# Editing an antibody against a pyrroline-5-carboxylate reductase family protein

Target, a pyrroline-5-carboxylate reductase family protein from Mycobacteriales: MTRIAIIGGGKIGEALISGLLQAGHAIRDLVVAEQYQPRAEELIAEYSIRVSTIADAAEGADVIVVAVKPNDVESALTELAKVDLDGDLEQLIVS

Starting Fv (heavy chain H:, light chain L:, each numbered sequentially; target residues take no prefix): VH: EVQLVESGGGLVQPGGSLKLSCAASGFSLRFFFVHWVRQASGKGLEWVGRIMNSAKNYATAYAASMRGRLTISRDDSKNTAFLQMNSLKSDDTAMYYCVISFGFLAFQWGQGTLVTVSS VL: DIVMTQSPLSLSVTPGEPASISCRSSQSVREFLGLSLLEWYLQKPGQSPQPLIYLASIQASGVPDRFSGSGSGTDFTLKIIRVEAEDAGTYYCMQSSGYSHTFGQGTRLEIK

Co-folded model of the target and the binder:
């Protein structure tokens, strides 16, 4: 089972959630990091997806996908750097 | 606002060299892969190469059609990437675009800089 | 090298009607998490290309819902369910999974 953390719950992040579910990934293996509570509540209502902080989403993930706009990439990576990741940083950078 | 601005294009004779720049603003280029894509007038898009970020040791790849005539580099402290082109031929005449990607997601294209190789 | 072949190379569509563009690769496109590493771009007249679809089916930011992508393996399709005047331009598919990244030759969409 591949546990996937999706950093960012905007339009791109949601499209990725939908695409991964259609590709056969189980919803329980997905987590999205979204800071804006109204958006987090929309995603939970639609997908029953787990929503958390960047740090919590990344911890224990096998793959981390950064789905934010270019100007938000640095802040997302700064938060990810606070997490002790066993090899997950290589997957983040590829993604 | 996120922007990529290419510069350094112009008229050059066959056999000449040219160095193009791609300056990023509104974000830190250091996290992104940088691609170069060209388009001859009235023709389609052709990927010419890319450079990865520091986490991937700045690994480069080039289209076979360019046969060692290109060098892609970057200076993340200047938020800029470069395309050095040597031994230019008339069929290298094209608009050259830089494109950033994060992993496999292409986010932004520049406006392009025109290179004309003419005797 | 992976060759990307688009069809048709040109089409003319009445506003409000659908359009469909095919992209075929010479070998199977690589997957990331079960999604094909295939992108679609639109180049409007006088502009830089802009992303439409990535991973074969995921809309880029700001792309209207009337655009959708599908396919896997070697066969991919871009559909526009109700073409609008602003959709005019040249559409390109691109694979990013091989040693070299390659574009299809482009499909010119004209509005009647």
């Amino acid at each position: 089972m591949t546990r996937i953390a999706i950093i960012g719950g905007g339009k791109i992040g949601e499209a990725l959630i939908s695409g991964l579910l259609q590709a056969g990934h189980a919803i329980r293996d997905l987590v999205v990091a979204e800071q804006y509570q109204p958006r987090a509540e929309e995603l939970i209502a639609e997908y029953s997806i787990r929503v958390s902080t960047i740090a919590d989403a990344a911890e224990g993930a096998d793959v981390i996908v950064v789905a934010v706009k270019p100007n938000d990439v640095e802040s997302a990576l700064t938060e990810l750097a606070k997490v002790d990741l066993d090899g997950d940083l290589e997957q983040l950078i590829v993604s | 606002e996120v922007q990529l601005v290419e510069s350094g294009g112009g008229l050059v004779q066959p056999g000449g060299s040219l160095k193009l720049s791609c300056a990023a603003s509104g974000f830190s280029l250091r996290f992104f892969f940088v691609h170069w894509v060209r388009q001859a007038s009235g023709k389609g898009l052709e990927w010419v190469g890319r450079i990865m970020n520091s986490a991937k040791n700045y690994a480069t790849a080039y289209a076979a059609s360019m046969r060692g005539r290109l060098t892609i580099s970057r200076d993340d402290s200047k938020n800029t990437a470069f395309l050095q082109m040597n031994s230019l031929k008339s069929d290298d005449t094209a608009m050259y675009y830089c494109v950033i990607s994060f992993g496999f997601l292409a986010f932004q294209w520049g406006q392009g800089t025109l290179v004309t190789v003419s005797s | 090298d992976i060759v990307m072949t688009q069809s048709p190379l040109s089409l003319s569509v009445t506003p409000g009607e659908p359009a469909s563009i095919s992209c075929r690769s010479s070998q199977s496109v690589r997957e990331f998490l079960g999604l094909s590493l295939l992108e679609w771009y639109l180049q409007k007249p006088g502009q830089s290309p802009q992303p439409l679809i990535y991973l074969a089916s995921i809309q880029a930011s700001g792309v209207p819902d009337r655009f959708s992508g599908s396919g896997s393996g070697t066969d991919f399709t871009l559909k526009i369910i109700r073409v609008e005047a602003e959709d005019a331009g040249t559409y390109y598919c691109m694979q990013s999974s091989g040693y070299s990244h390659t574009f299809g030759q482009g499909t010119r969409l004209e509005i009647k």

All structures and outcomes here are computed predictions, with nothing measured at the bench.

## H:Phe31→Trp/H:Phe104→Leu/L:Leu33→Ile/L:Ile58→Phe

Q: H:Phe31 rests on the target's Val73, Glu74 and Leu77, H:Phe104 on Ser95, and L:Ile58 on Ala15 and Leu16. L:Leu33 sits against Ile4, Leu20 and Val63, its backbone hydrogen-bonded to His25. What does reshaping these hydrophobic side chains do?

A: The mutant ranks far worse than its parent, the starting design, and is dropped. No reliable pose emerges. Larger rings or altered branching may fit poorly, but no single edit can be blamed.

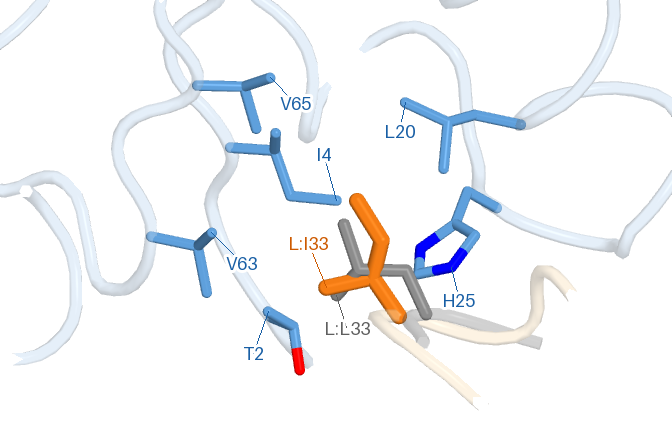
L:Leu33→Ile near Ile4, Leu20, His25 and Val63, with the old side chain gray, the new one orange and target residues blue. Throughout, dashed lines are the polar contacts of just the one model drawn; the discussion ignores those that don't recur across predictions.

## H:Gly103→Asp/H:Phe104→Leu

Q: In CDR-H3, H:Gly103 only grazes Ile93, Val94 and Ser95, while H:Phe104 leans on Ser95. How do an acid and a smaller hydrophobe fare?

A: Predicted affinity rises, making this the parent. The pose shifts: H:Asp103 lands near Glu90, H:Leu104 brushes Glu90 and Gln91, and H:Val2 and H:Ile100 lose Asn71 and Pro70, respectively. Neighboring acids should repel, so the local contacts do not explain the gain. The new overall placement may matter more.

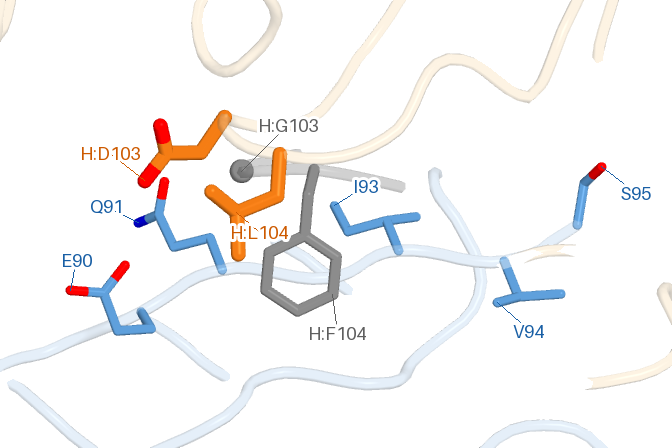
H:Gly103→Asp/H:Phe104→Leu with the target's Glu90, Gln91 and Ile93 to Ser95.

## H:Phe102→Leu/H:Phe107→Tyr

Q: H:Phe102 now touches Val66, Val73, Gln91 and Ile93, and H:Phe107 touches Pro70 and Ile93. What if one ring goes and the other gains a hydroxyl?

A: The ranking hardly moves, and the parent stays. H:Leu102 meets Ser95 instead, H:Tyr107 keeps only Pro70, and L:Leu33 adds packing against His25. The ring at H:102 looks dispensable despite its many neighbors.

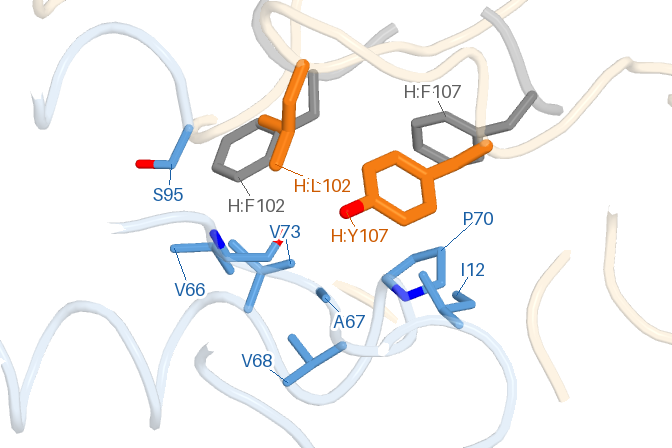
H:Phe102→Leu/H:Phe107→Tyr with Val66, Pro70, Val73 and Ser95.

## L:Leu33→Arg

Q: L:Leu33, in CDR-L1, nestles among Ile4, Leu20 and Val63 and bonds to His25 through its backbone. What does a long, charged side chain do here?

A: Predicted affinity falls steeply, and the edit is discarded. The model finds no dependable pose. Burying a charge among hydrophobic residues is costly, which probably accounts for the loss.

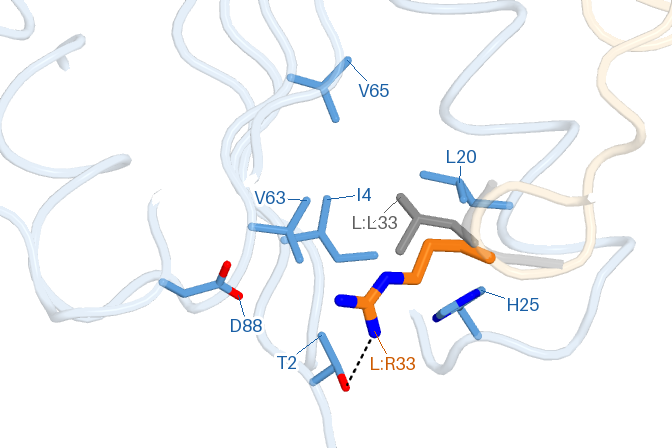
L:Leu33→Arg with Ile4, Leu20, His25, Val63 and Asp88.

## H:Phe102→Ser

Q: What happens when H:Phe102, lying against Val66, Val73, Gln91 and Ile93, becomes small and polar?

A: The mutant comes out ahead in the prediction and takes over as parent. H:Ser102 packs against Gln91 and hydrogen-bonds to its backbone. H:Leu104 settles onto Gln91 and Leu92, and L:Leu33 onto His25, though L:Ile58 loses Leu16. Serine probably lets the loop approach the target backbone, offering a bond that neither the phenylalanine nor the leucine side chain can make.

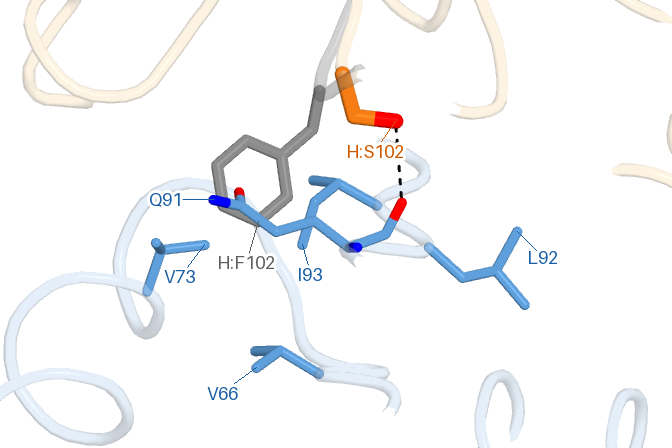
H:Phe102→Ser with Val66, Val73 and Gln91 to Ile93.

## H:Leu105→Ile

Q: H:Leu105 touches Leu92. Does it matter where its side chain branches?

A: The two designs are level by the score, so the parent is retained. H:Ile105 reaches Ile93 as well as Leu92, while L:Ile58 regains Leu16 and L:Leu35 loses Gly19. Either isomer seems to supply enough hydrophobic surface.

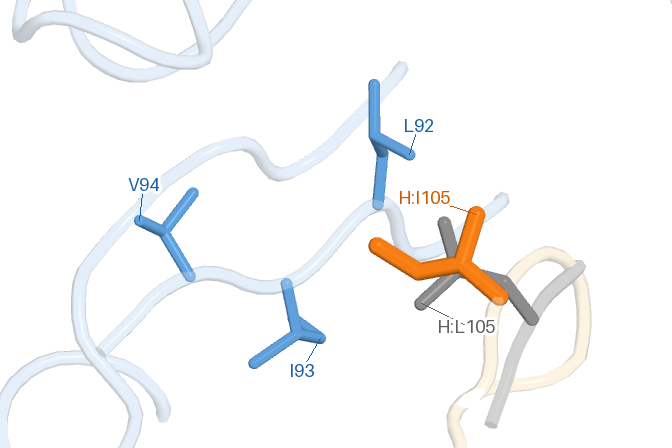
H:Leu105→Ile beside Leu92, Ile93 and Val94.

## H:Phe32→Gly/H:Leu105→Ile

Q: H:Phe32, in CDR-H1, covers Val73 and Ile93, and H:Leu105 meets Leu92. What follows when the isoleucine swap is paired with removing that ring?

A: This mutant ranks worse and is set aside. H:Gly32 has no lasting target contact, while H:Ile105 holds Leu92 and L:Ile58 picks up Leu16. Since the isoleucine alone is neutral, the glycine is the likely cause, removing packing and perhaps loosening the loop.

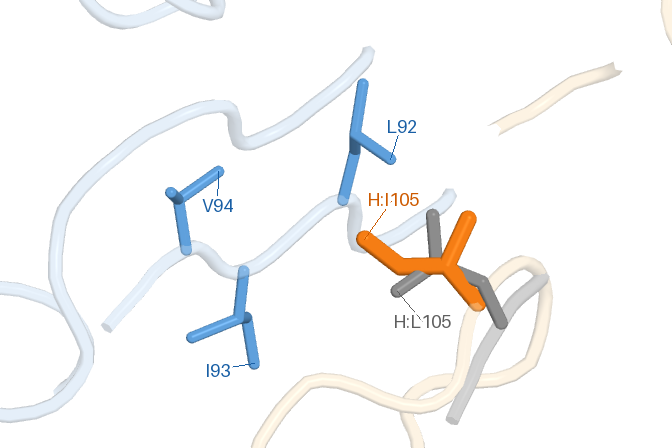
H:Leu105→Ile with the target's Leu92 to Val94.

## L:Arg30→Ser

Q: L:Arg30 lies in CDR-L1 with no persistent target contact. Does removing its charge register?

A: Predicted affinity is essentially unchanged, and the parent stands. Serine does not engage the target either, so this position apparently contributes little.

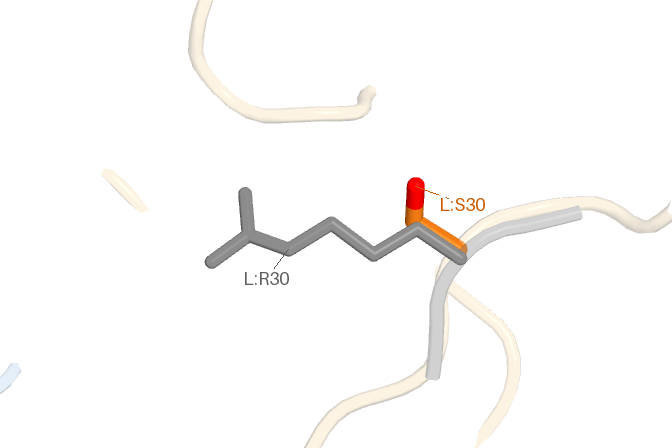
L:Arg30→Ser, with no target residue near enough to draw.

## L:Leu35→Gln

Q: L:Leu35 lies on a target helix at Gly19 and Leu20. How does an amide of similar size compare?

A: It is inferior by the score and is not kept. L:Gln35 merely skims Ala15, Leu16 and Gly19. L:Tyr54 and L:Ile58 gain Ile12, but H:Leu104 loses Gln91, L:Phe32 loses Val63, and the L:Leu33 backbone bond to His25 disappears. A polar group seems to sit poorly on this nonpolar face, unsettling its neighbors.

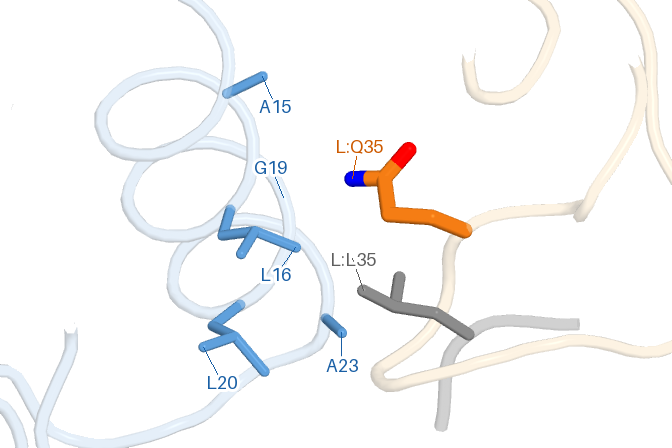
L:Leu35→Gln with Ala15, Leu16, Gly19, Leu20 and Ala23.

## H:Phe27→Asn

Q: H:Phe27, in CDR-H1, rests against Pro70. What does a short amide do in its place?

A: The mutant comes out far behind in the prediction, leaving the parent in place. No trustworthy pose is found. Aromatic rings pack well on proline, and this one may also brace its own loop; asparagine would do either job poorly.

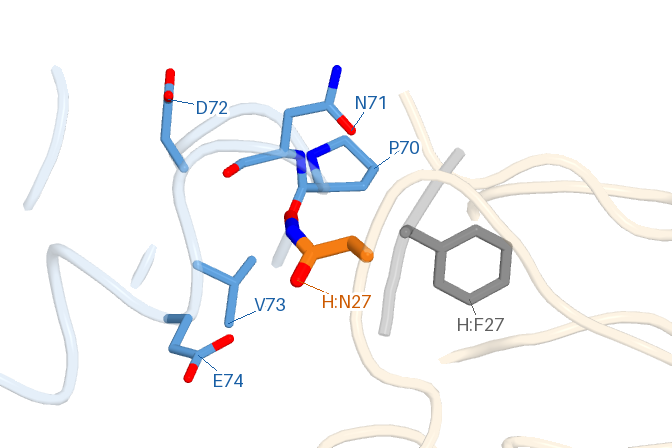
H:Phe27→Asn near Pro70, Asn71, Val73 and Glu74.

## H:Ser28→Thr/H:Asp103→Gly

Q: H:Ser28 scarcely reaches Glu74. H:Asp103 sits near the like-charged Glu90 and hydrogen-bonds to the Gln91 backbone. What comes of adding a methyl to the first and returning the second to glycine?

A: Predicted affinity falls, and neither edit is kept. H:Thr28 hydrogen-bonds to Glu74, but H:Gly103 only grazes Val94 and Ser95, and the pose shifts. The starting contacts of H:Val2 and H:Ile100 return. Gone are the H:Arg30 salt bridge to Glu74, the H:Phe32 contact with Ile93 and the H:Ser102 bond to Gln91. Aspartate may hold the loop in place despite its charge, though this pair does not isolate it.

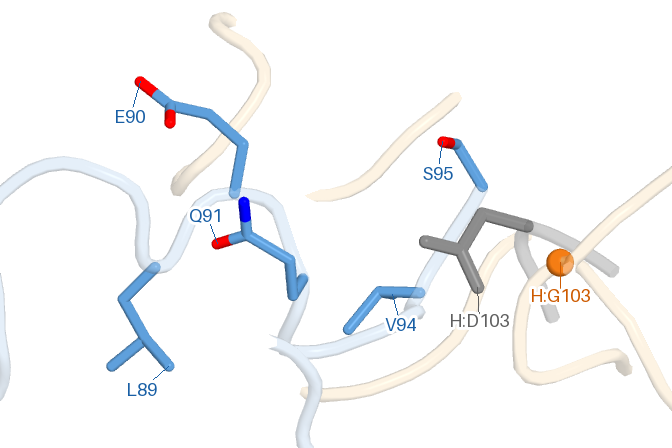
H:Asp103→Gly with Glu90, Gln91, Val94 and Ser95.

## H:Phe27→Met/H:Phe107→His

Q: Both phenylalanines touch Pro70, and H:Phe107 also touches Ile93. How do a flexible hydrophobe and a polar ring perform?

A: They rank worse, and the parent continues. H:Met27 hardly meets Pro70. H:His107 leaves Pro70, though it packs on Ile93, hydrogen-bonds to that residue's backbone and uses its own backbone to bond with Ser95. The new bonds apparently cannot make up for uncovering the proline.

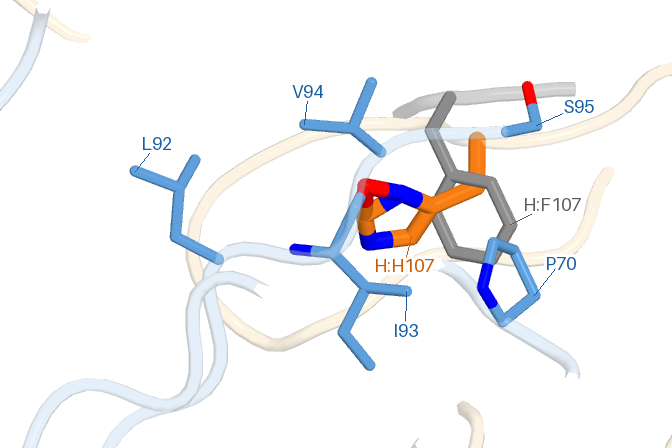
H:Phe107→His with Pro70, Ile93 and Ser95.

## H:Leu105→Ile/L:Ile58→Leu/L:Gly98→Glu/L:His101→Val

Q: H:Leu105 touches Leu92, and L:Ile58, in CDR-L2, touches Ala15. L:Gly98 and L:His101, in CDR-L3, make no steady target contact. What do these edits do together?

A: The combination is superior by the score and becomes the parent. H:Ile105 stays on Leu92, L:Leu58 spans Ala15 and Leu16, and the CDR-L3 replacements remain clear of the target. The H:Phe31 backbone gains a hydrogen bond to Gln91, and L:Tyr54 gains Ile12. Fuller coverage of the helix may help, but so might indirect effects from CDR-L3, and the credit cannot be divided.

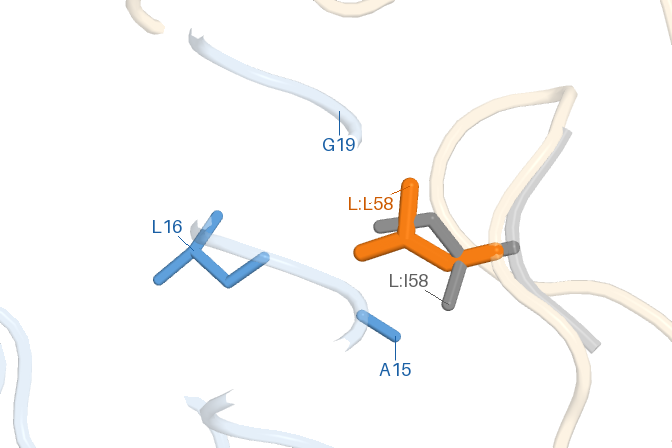
L:Ile58→Leu beside Ala15, Leu16 and Gly19.

## H:Gly26→Ser/H:Leu104→Ile/L:Tyr54→Arg/L:Ser61→Gly

Q: H:Leu104 lies against Gln91 and Leu92, and the framework residue L:Tyr54 against Ile12. H:Gly26 just brushes Asn71, as L:Ser61 does Val94 and Ser95. How does this set compare with the parent?

A: Predicted affinity falls sharply, so all are rejected. H:Ile104 moves to Ile93, L:Arg54 leaves Ile12 and skims Val94, L:Gly61 loses touch, and H:Ser26 still only brushes Asn71. Both H:Phe31 and H:Ser102 lose their hydrogen bonds to Gln91. Letting go of Gln91 and Ile12 plausibly explains the drop, whichever edits cause it.

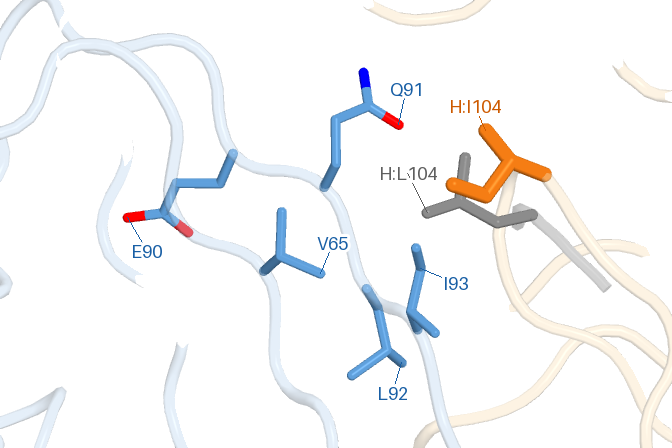
H:Leu104→Ile with Val65 and Glu90 to Ile93.

## H:Phe32→His/H:Asp103→Ser/H:Phe107→Met/L:Tyr54→Asn

Q: H:Phe32 covers Pro70, Val73 and Ile93. H:Phe107 covers Pro70, Ile93 and Ser95, with a backbone bond to the last. H:Asp103 presses against Glu90 and bonds to the Gln91 backbone, and L:Tyr54 touches Ile12. What if these aromatics and the acid are all replaced?

A: The mutant ranks far worse and goes no further. H:His32 and H:Met107 keep only Ile93, L:Asn54 has no stable contact, and H:Leu104 loses Gln91. H:Ser103 trades the Gln91 bond for one to Glu90. Any relief from charge repulsion seems outweighed by the lost packing and backbone bonds.

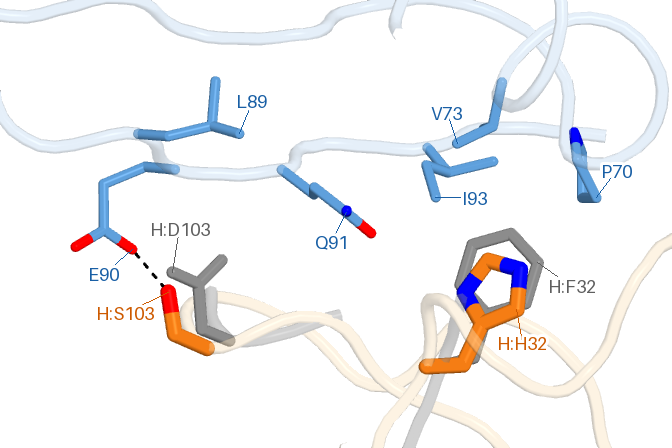
H:Phe32→His/H:Asp103→Ser with Pro70, Val73, Glu90, Gln91 and Ile93.

## H:Phe32→Gly/H:Ala106→Gly

Q: H:Phe32 bridges Pro70, Val73 and Ile93, whereas H:Ala106 makes no regular target contact. What is the effect of glycine at both?

A: The design is far inferior by the score, and the parent holds. No credible pose is obtained. Losing the ring fits the earlier result at H:32, and a more flexible CDR-H3 may add to the cost.

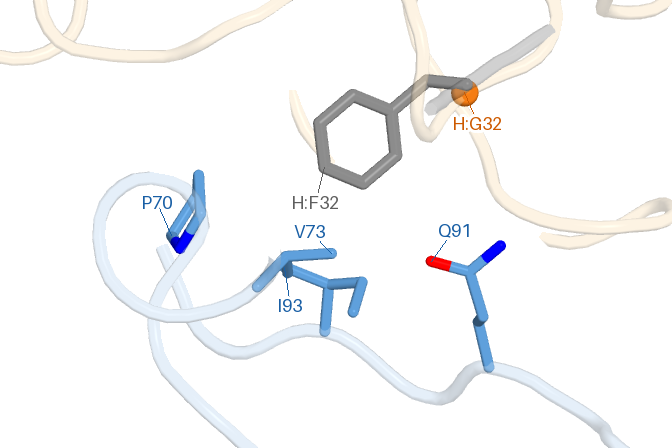
H:Phe32→Gly, laid onto the parent's pose, with Pro70, Val73, Gln91 and Ile93.

## L:Ser97→Asn

Q: L:Ser97, in CDR-L3, has no sustained contact with the target. Does a larger polar side chain change anything?

A: It ties with the parent in the prediction and is not adopted. Asparagine also stays out of contact, which probably explains the indifference.

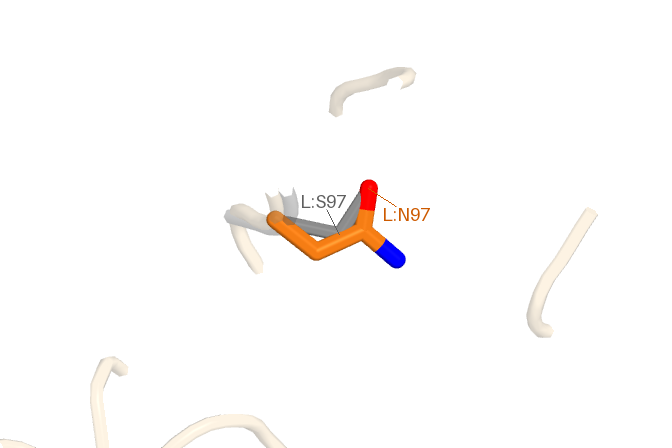
L:Ser97→Asn, with no target residue in drawing range.

## The final design

The best design carries H:Phe102→Ser/H:Gly103→Asp/H:Phe104→Leu/H:Leu105→Ile/L:Ile58→Leu/L:Gly98→Glu/L:His101→Val. It ranks far better than the start, and its interface is predicted with confidence.

Final sequence: VH: EVQLVESGGGLVQPGGSLKLSCAASGFSLRFFFVHWVRQASGKGLEWVGRIMNSAKNYATAYAASMRGRLTISRDDSKNTAFLQMNSLKSDDTAMYYCVISSDLIAFQWGQGTLVTVSS VL: DIVMTQSPLSLSVTPGEPASISCRSSQSVREFLGLSLLEWYLQKPGQSPQPLIYLASLQASGVPDRFSGSGSGTDFTLKIIRVEAEDAGTYYCMQSSEYSVTFGQGTRLEIK

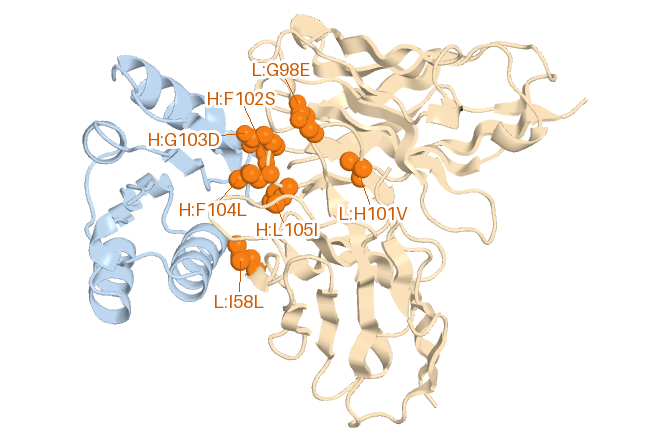
The final complex, with the target pale blue, the binder pale orange and side chains that differ from the start as orange spheres.

## What this target wants

The predictions favor aromatic cover around the target's Pro70, Val73 and Ile93, supplied by H:Phe27, H:Phe32 and H:Phe107, with tyrosine apparently tolerated at H:107. Next door, H:Phe31 covers Val73, Glu74 and Leu77, and H:Arg30 forms a salt bridge with Glu74, though neither is tested alone.

At Gln91 they favor hydrogen bonding. The small, polar H:Ser102 and H:Asp103 both reach its backbone, while the aliphatic H:Leu104 and H:Ile105 lie against neighboring Leu92. Leucine serves equally well at H:105.

For the light chain they favor nonpolar contacts: L:Leu33 among Ile4, Leu20 and Val63, with its backbone bond to His25, and L:Leu35 on Leu20. L:Leu58 on Ala15 and Leu16 and L:Tyr54 on Ile12 extend this surface, although the evidence for them comes from combined edits.

The predictions argue against charge at L:33, a polar side chain at L:35, stripping the rings from H:27 or H:32, and changes that break the bonds to Gln91. The like charges of H:Asp103 and Glu90 look like a flaw, yet both mutants that remove the aspartate, each alongside other edits, rank worse.